# Side-chain changes in a nanobody against a Bacteroidales Fic family protein

The target is a Fic family protein from Bacteroidales.

Target sequence: MKLILAIGVVEMSVKEMLTALELKERKSFISLYLNPAINEGYVSMLYSDSPRHPHQKYLLTIKGLAVYNEFKEMEK

Starting nanobody (VHH), numbered sequentially along the chain: QLQLVESGGGLVQAGGSMRLSCAASGTSLLLNVGWHRQAPGKQRELVAKIFGDLTYYDDSVKGRFTISRDNTKNTVYLQMNSLKVEDTAVYYCAAIDYSRGVKYYWGQGTQVTVSS

Here is the predicted structure of the unmutated complex.
């Protein structure tokens, strides 16, 4: 949930996501936040044909955008 | 397949305005589109993005540039006001096509030149 709000409209590297969430541990971030968000269909790799791309970025899917909008609506 | 064509560039005096257009060929929806620019000798940089109703602007253009989408024309616009010489660059639109996985597409670019 916090991850969806942190990404928003842009594409982010793992480092950028860690910085935005104020997290330090790359492996635990990937296992606890990033992979579940990808598996649930909220986040996608930009270079989906090359999962280990050296400049990989991550972005919201259309489903992730819908959840983002729900969270922003609740904050009104 | 998504093809993007930028238009609307040209020469304008500082303080002036210009509107760039990024038109998609075919029937693809332009849901997630960014405008990037590249000045001579510099790296290409993101200027503005639109994803659904969400927008993003680089700090250098915030308040001066507005990104918008017209779904009836399948076109994304960049309205550029209060132009500065520093805005001189080739402007590219880039879109993400979600229909067949996530695929990134670039236009060919349009030159914007701001004279003092």
């Amino acid at each position: 949930m916090k991850l969806i709000l942190a990404i928003g409209v842009v594409e982010m590297s793992v480092k950028e996501m860690l910085t935005a969430l104020e997290l330090k541990e790359r492996k635990s971030f990937i296992s606890l936040y990033l992979n579940p968000a990808i598996n649930e269909g909220y986040v996608s790799m930009l270079y989906s044909d090359s999962p280990r791309h050296p400049h990989q970025k991550y972005l919201l899917t259309i489903k992730g955008l819908a959840v983002y909008n729900e969270f922003k609506e609740m904050e009104k | 397949q998504l093809q993007l064509v930028e238009s609307g560039g040209g020469l304008v005096q500082a303080g002036g305005s210009m509107r760039l257009s990024c038109a998609a060929s075919g029937t693809s929806l332009l849901l997630n589109v960014g405008w990037h620019r590249q000045a001579p000798g510099k790296q290409r940089e993101l200027v503005a993005k639109i994803f659904g109703d969400l927008t993003y602007y680089d700090d250098s253009v915030k308040g001066r540039f507005t990104i918008s989408r017209d779904n009836t024309k399948n076109t994304v616009y960049l309205q550029m006001n209060s132009l500065k010489v520093e805005d001189t660059a080739v402007y590219y639109c880039a879109a993400i096509d979600y229909s067949r996985g996530v695929k990134y597409y670039w236009g060919q670019g349009t030159q914007v030149t701001v004279s003092s």

All structures and outcomes described here are computed predictions, with no binding measured.

## p.Asn32Leu

The p.Asn32Leu variant, set against the starting design, is a weaker predicted binder. Asn32, in the binder's CDR1 loop, only grazes target Glu11 and Leu59, and with leucine there the nanobody cannot be placed reliably. A nonpolar group may be unwelcome beside the glutamate. The starting sequence remains the working design.

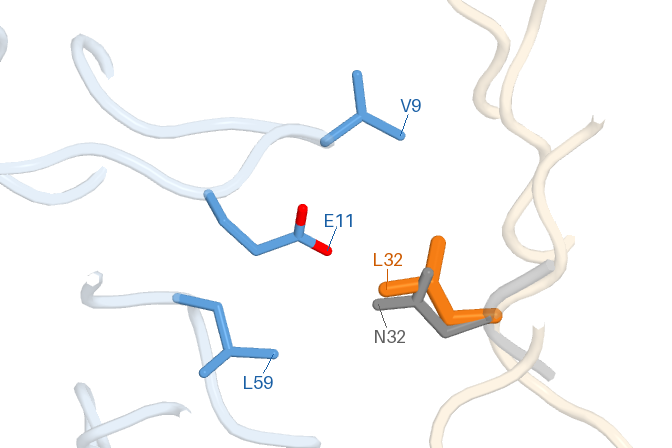
p.Asn32Leu overlaid on the working design's pose, with the old side chain in gray, the new one in orange and target Val9, Glu11 and Leu59 in blue. Dashes in these pictures mark polar contacts in a single prediction; only those that persist from model to model count as bonds in the text.

## p.Leu54Met

The predicted interface for p.Leu54Met is likely worse than that of the working design. Leu54 in CDR2 rests against a hydrophobic patch formed by target Val9, Leu65 and Tyr68, whereas the methionine variant has no dependable binding arrangement. Methionine is also nonpolar, but its greater flexibility may make it costlier to hold in place.

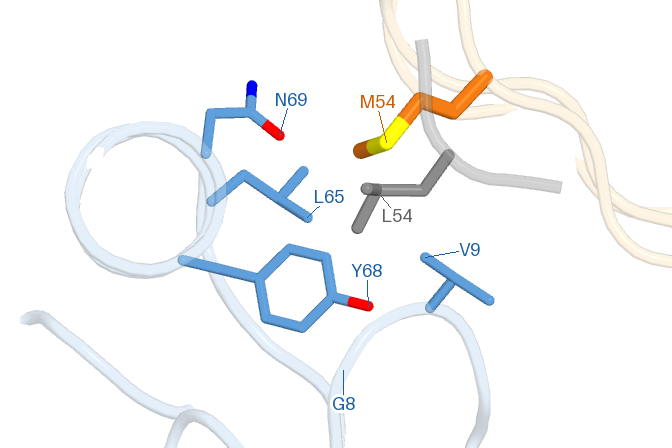
p.Leu54Met with target Gly8, Val9, Leu65, Tyr68 and Asn69.

## p.Val102Ser

The p.Val102Ser variant is predicted to bind less tightly than the working design. Val102 in CDR3 lies against target Leu46 and Leu59. The variant's placement is uncertain, but a small, polar serine would presumably cover these leucines poorly.

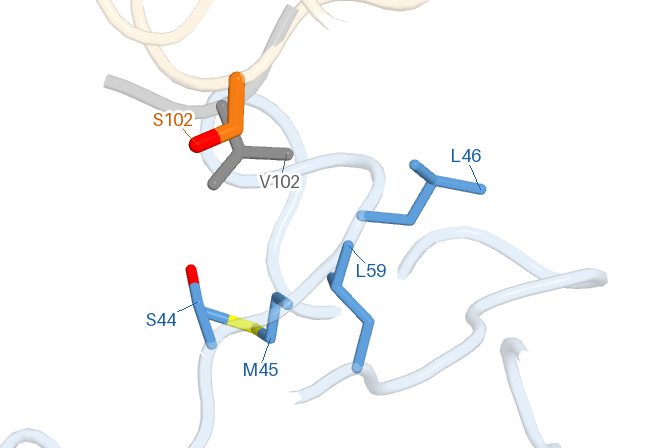
p.Val102Ser overlaid on the working design's pose, near target Ser44, Met45, Leu46 and Leu59.

## p.Asn32Ser

The change p.Asn32Ser leaves the nanobody a weaker predicted binder. Serine keeps the position polar where asparagine brushes target Glu11 and Leu59, yet no trustworthy complex emerges. Loss of polarity therefore cannot account for both this result and the leucine one.

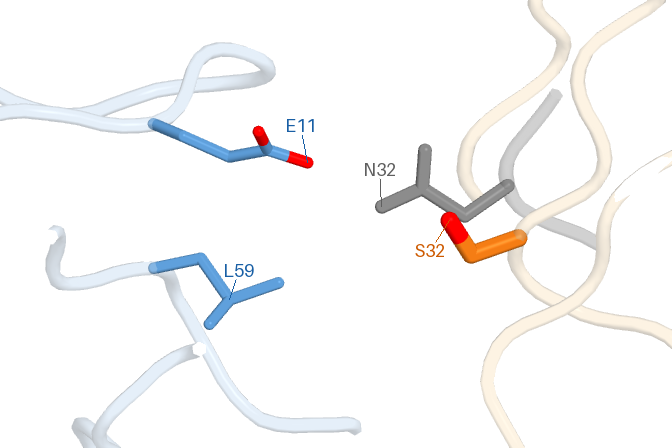
p.Asn32Ser beside target Glu11 and Leu59.

## p.Ile50Tyr

Introducing p.Ile50Tyr is expected to lower binding. Ile50 in CDR2 has only marginal contact with target Val9, and the variant's orientation on the target is unresolved. The contacts do not explain the loss, though a bulky ring could disturb the loop that presents binder Lys49 and Phe51.

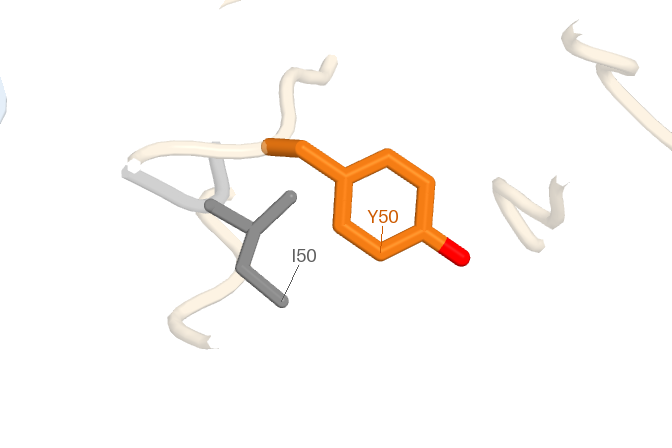
p.Ile50Tyr, with no target residue near enough to be drawn.

## p.Lys49Leu

Once p.Lys49Leu is made, the modelled interaction with the target is undermined. Lys49 in CDR2 lies along target Val9 and Val10 and forms a salt bridge with Glu11. The variant cannot be positioned with confidence, and leucine's inability to pair with the glutamate is a plausible cause.

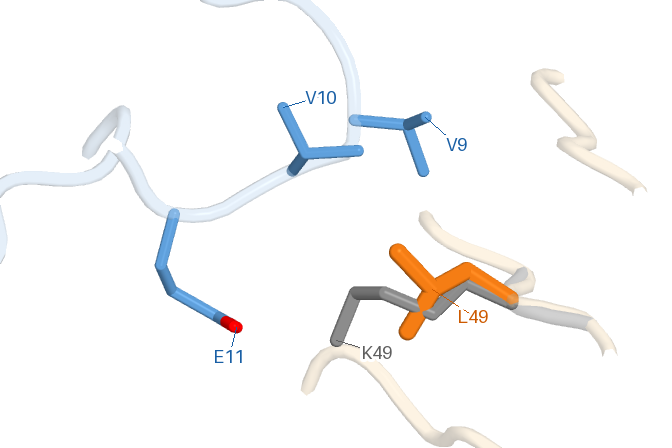
p.Lys49Leu overlaid on the working design's pose, with target Val9, Val10 and Glu11.

## p.Gly52Tyr

Compared with the working design, the p.Gly52Tyr variant is computed to be a weaker binder. Gly52 in CDR2 just reaches target Leu65, and tyrosine yields no reliable fit. The ring may lack room, or the loop may need a backbone shape that glycine adopts most easily.

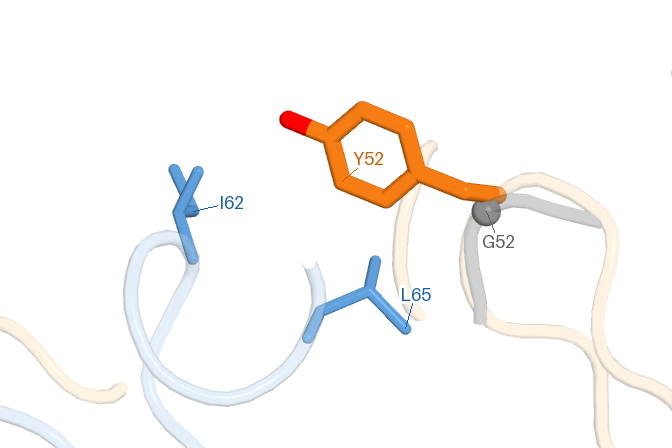
p.Gly52Tyr overlaid on the working design's pose, near target Ile62 and Leu65.

## p.Val102Ile

The predicted interface for p.Val102Ile is likely about equal to that of the working design. Valine contacts target Leu46 and Leu59, while isoleucine keeps only Leu59. Together with the serine result, this suggests that a branched, nonpolar side chain against Leu59 suffices. The working design keeps valine.

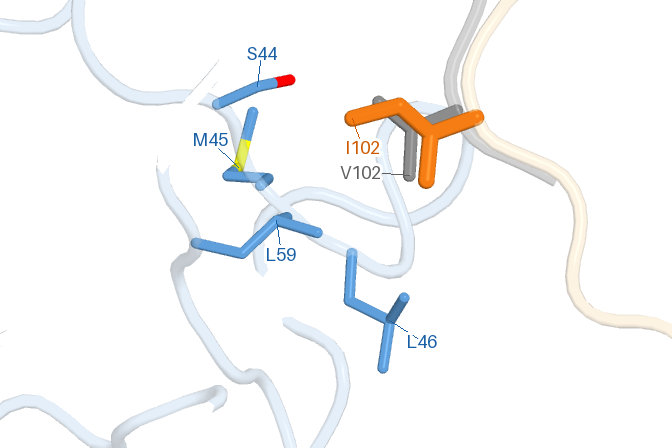
p.Val102Ile with target Ser44, Met45, Leu46 and Leu59.

## p.Lys49Tyr

The p.Lys49Tyr variant is expected to bind less tightly than the working design, and its contacts cannot be assigned. Tyrosine could in principle cover target Val9 and Val10 and donate a hydrogen bond, but like leucine it cannot replace the salt bridge to Glu11. Both results point to a need for positive charge.

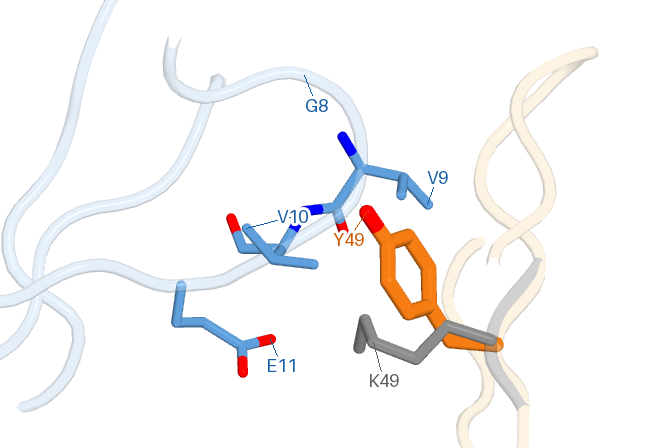
p.Lys49Tyr overlaid on the working design's pose, with target Gly8, Val9, Val10 and Glu11.

## p.Ile96Thr

The change p.Ile96Thr leaves the binder weaker in the predictions. Ile96 in CDR3 presses against target Leu59, while the threonine variant has no well-defined placement. Threonine keeps the branching but is shorter and carries a hydroxyl, which probably makes it a poorer partner for leucine.

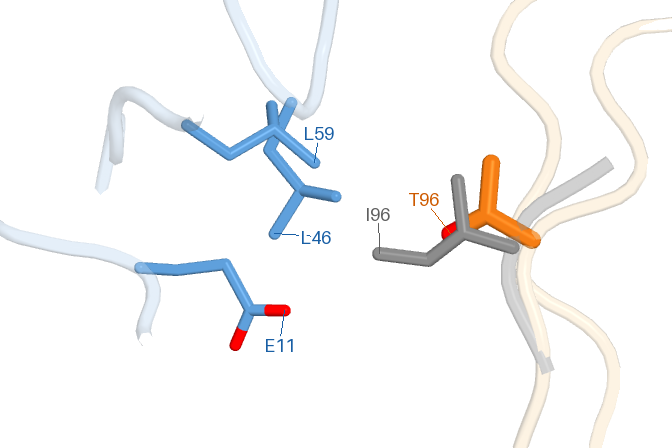
p.Ile96Thr overlaid on the working design's pose, near target Glu11, Leu46 and Leu59.

## p.Asn32His

Introducing p.Asn32His lowers predicted binding and leaves the geometry of the complex uncertain. Nonpolar, small polar and aromatic replacements thus all fall short of asparagine. Its faint contacts with target Glu11 and Leu59 do not explain this preference, which may reflect a role in shaping the binder's own loop.

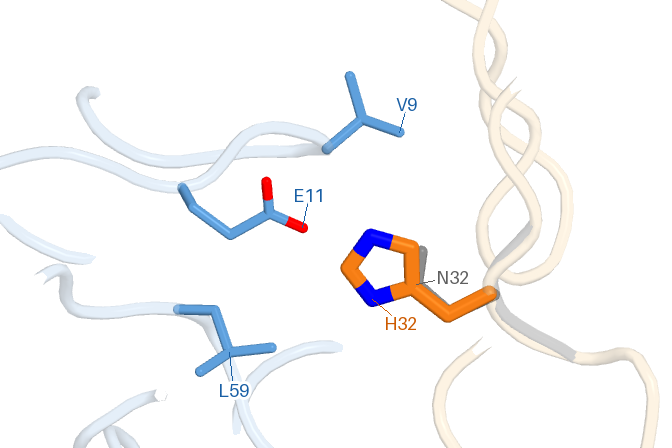
p.Asn32His overlaid on the working design's pose, with target Val9, Glu11 and Leu59.

## p.Tyr104Arg

Once p.Tyr104Arg is made, the predicted interaction is greatly strengthened. Tyr104 in CDR3 contacts only target Leu46. Arginine keeps that contact and adds a salt bridge to target Glu11 and a hydrogen bond to target Tyr47. Elsewhere, binder Lys49 now also packs against the Glu11 it pairs with, and binder Val102 gains contact with target Ser44.

Arginine appears to suit this mixed surface because its long side chain can lie against a leucine while its charged tip reaches polar partners. This variant becomes the working design.

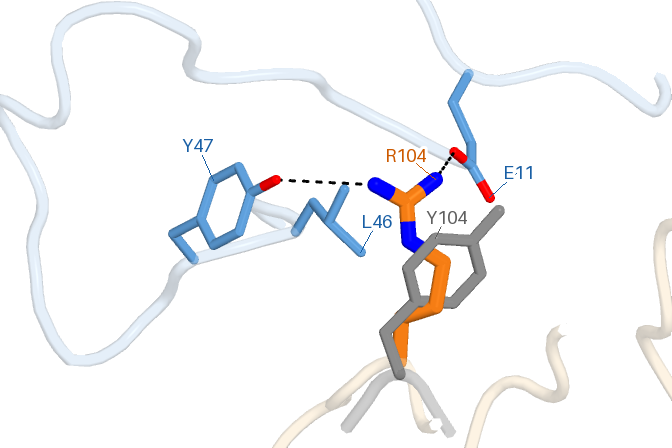
p.Tyr104Arg with target Glu11, Leu46 and Tyr47.

## p.Arg104Glu

The p.Arg104Glu variant, set against the new working design, is a far weaker predicted binder. Glutamate still touches target Leu46, but it loses the salt bridge and the Tyr47 hydrogen bond and puts a negative charge near target Glu11. Binder Lys49 also loses its packing against target Val10 and Glu11, as does binder Tyr98 against target Thr61. Charge repulsion probably unsettles the interface beyond the changed position.

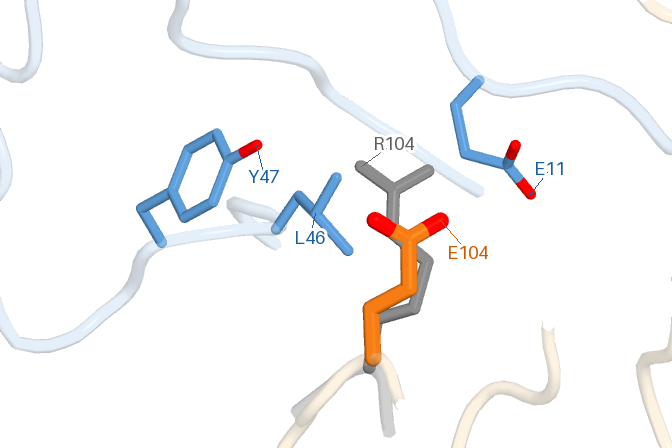
p.Arg104Glu beside target Glu11, Leu46 and Tyr47.

## p.Phe51Gln

The modelled interface for p.Phe51Gln is likely far worse than that of the working design. Phe51 in CDR2 sits against target Val9, Leu60 and Leu65, and no convincing complex is found with glutamine. A flexible, polar amide is presumably a poor substitute for a broad ring on such a hydrophobic surface.

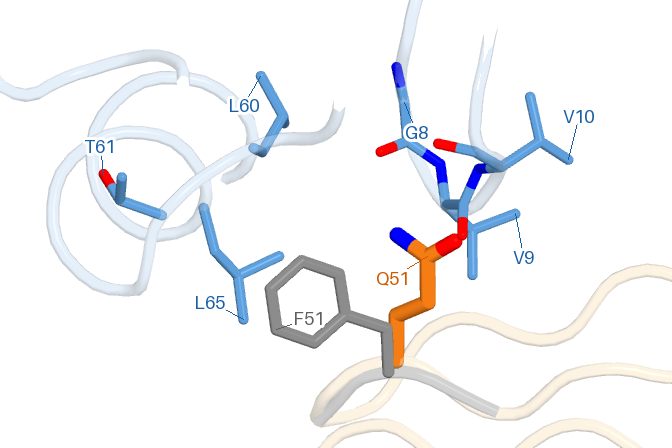
p.Phe51Gln overlaid on the working design's pose, with target Gly8, Val9, Val10, Leu60, Thr61 and Leu65.

## p.Arg104Phe

The p.Arg104Phe variant is predicted to bind much less tightly than the working design, and its position on the target is unclear. Phenylalanine might cover target Leu46, but it can form neither arginine's salt bridge to Glu11 nor its hydrogen bond to Tyr47. As with tyrosine and glutamate, the comparison suggests that arginine's advantage lies in these polar interactions.

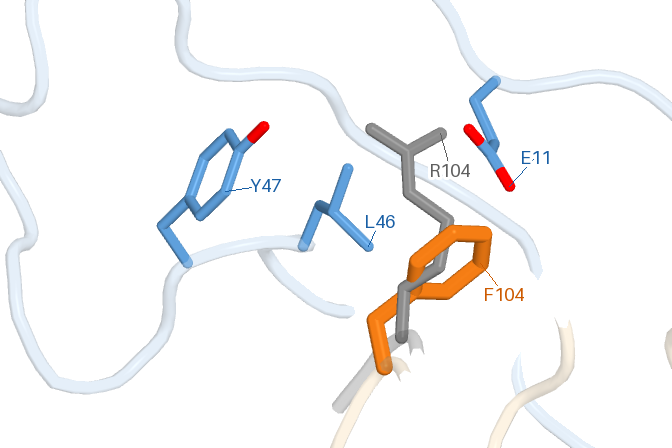
p.Arg104Phe overlaid on the working design's pose, near target Glu11, Leu46 and Tyr47.

## p.Leu54Phe

The change p.Leu54Phe leaves the nanobody a stronger predicted binder. Phenylalanine retains leucine's contacts with target Val9, Leu65 and Tyr68 and extends along the target helix to Asn69 and Lys72. Since methionine fares worse than leucine, the gain probably comes from the broad, rigid ring more than from nonpolar character alone. The change is carried into the working design.

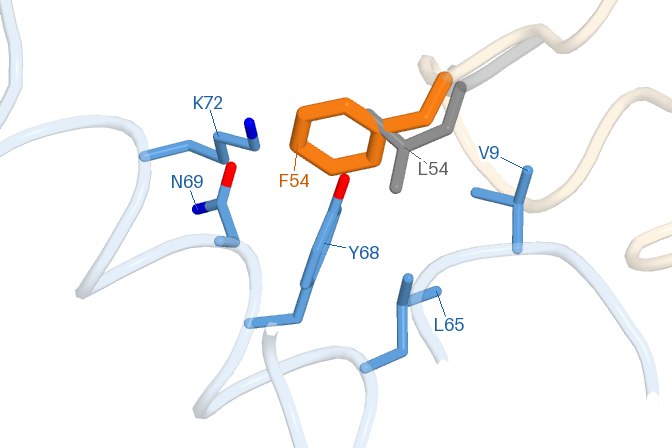
p.Leu54Phe with target Val9, Leu65, Tyr68, Asn69 and Lys72.

## p.Tyr98Arg

Introducing p.Tyr98Arg is expected to lower binding sharply. Tyr98 in CDR3 hydrogen-bonds to the backbone of target Leu60 and rests on Thr61 and Ile62, whereas the arginine variant cannot be placed reliably. None of these partners offers a negative charge, and arginine probably cannot reproduce the fit of the ring and its hydroxyl. Tyrosine is retained.

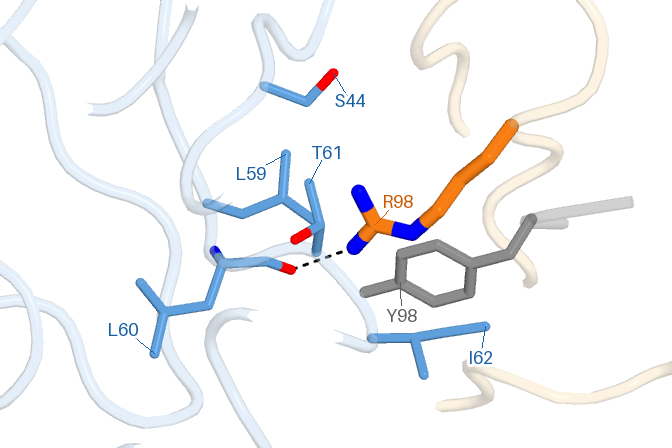
p.Tyr98Arg with target Ser44, Leu59, Leu60, Thr61 and Ile62.

## The resulting design

The best design overall carries p.Tyr104Arg and p.Leu54Phe. It is predicted to bind far better than the starting nanobody, although confidence in its modelled interface is moderate.

Final sequence: QLQLVESGGGLVQAGGSMRLSCAASGTSLLLNVGWHRQAPGKQRELVAKIFGDFTYYDDSVKGRFTISRDNTKNTVYLQMNSLKVEDTAVYYCAAIDYSRGVKRYWGQGTQVTVSS

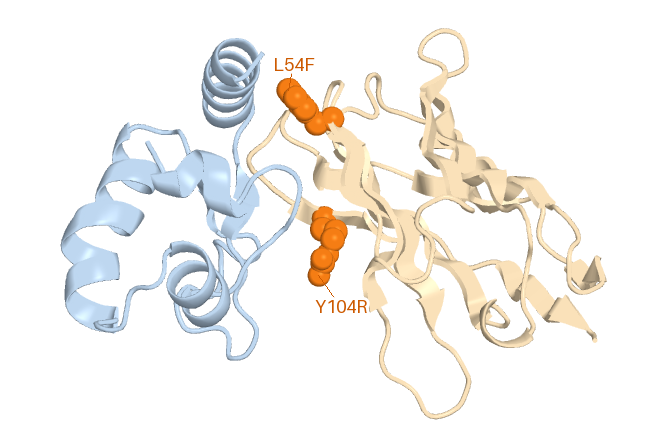
The whole final complex, with the target in pale blue, the binder in pale orange and the changed side chains, Phe54 and Arg104, as orange spheres.

For this target, the predictions favor positive charge around target Glu11, supplied by binder Lys49 and Arg104, with the arginine also reaching target Leu46 and Tyr47. They favor aromatic rings at binder positions 51 and 54, over target Val9 and the helix bearing Leu65, and a tyrosine at binder position 98 to bond with the backbone of target Leu60. Target Leu59 is best met by branched, nonpolar side chains: isoleucine at binder position 96 and valine or isoleucine at 102.

On the binder, the predictions disfavor uncharged replacements at 49 or 104, negative charge at 104, polar side chains at 51, 96 or 102, methionine at 54 and arginine at 98. They also favor keeping Asn32, Ile50 and Gly52, where every change tried lowers predicted binding even though these residues scarcely meet the target.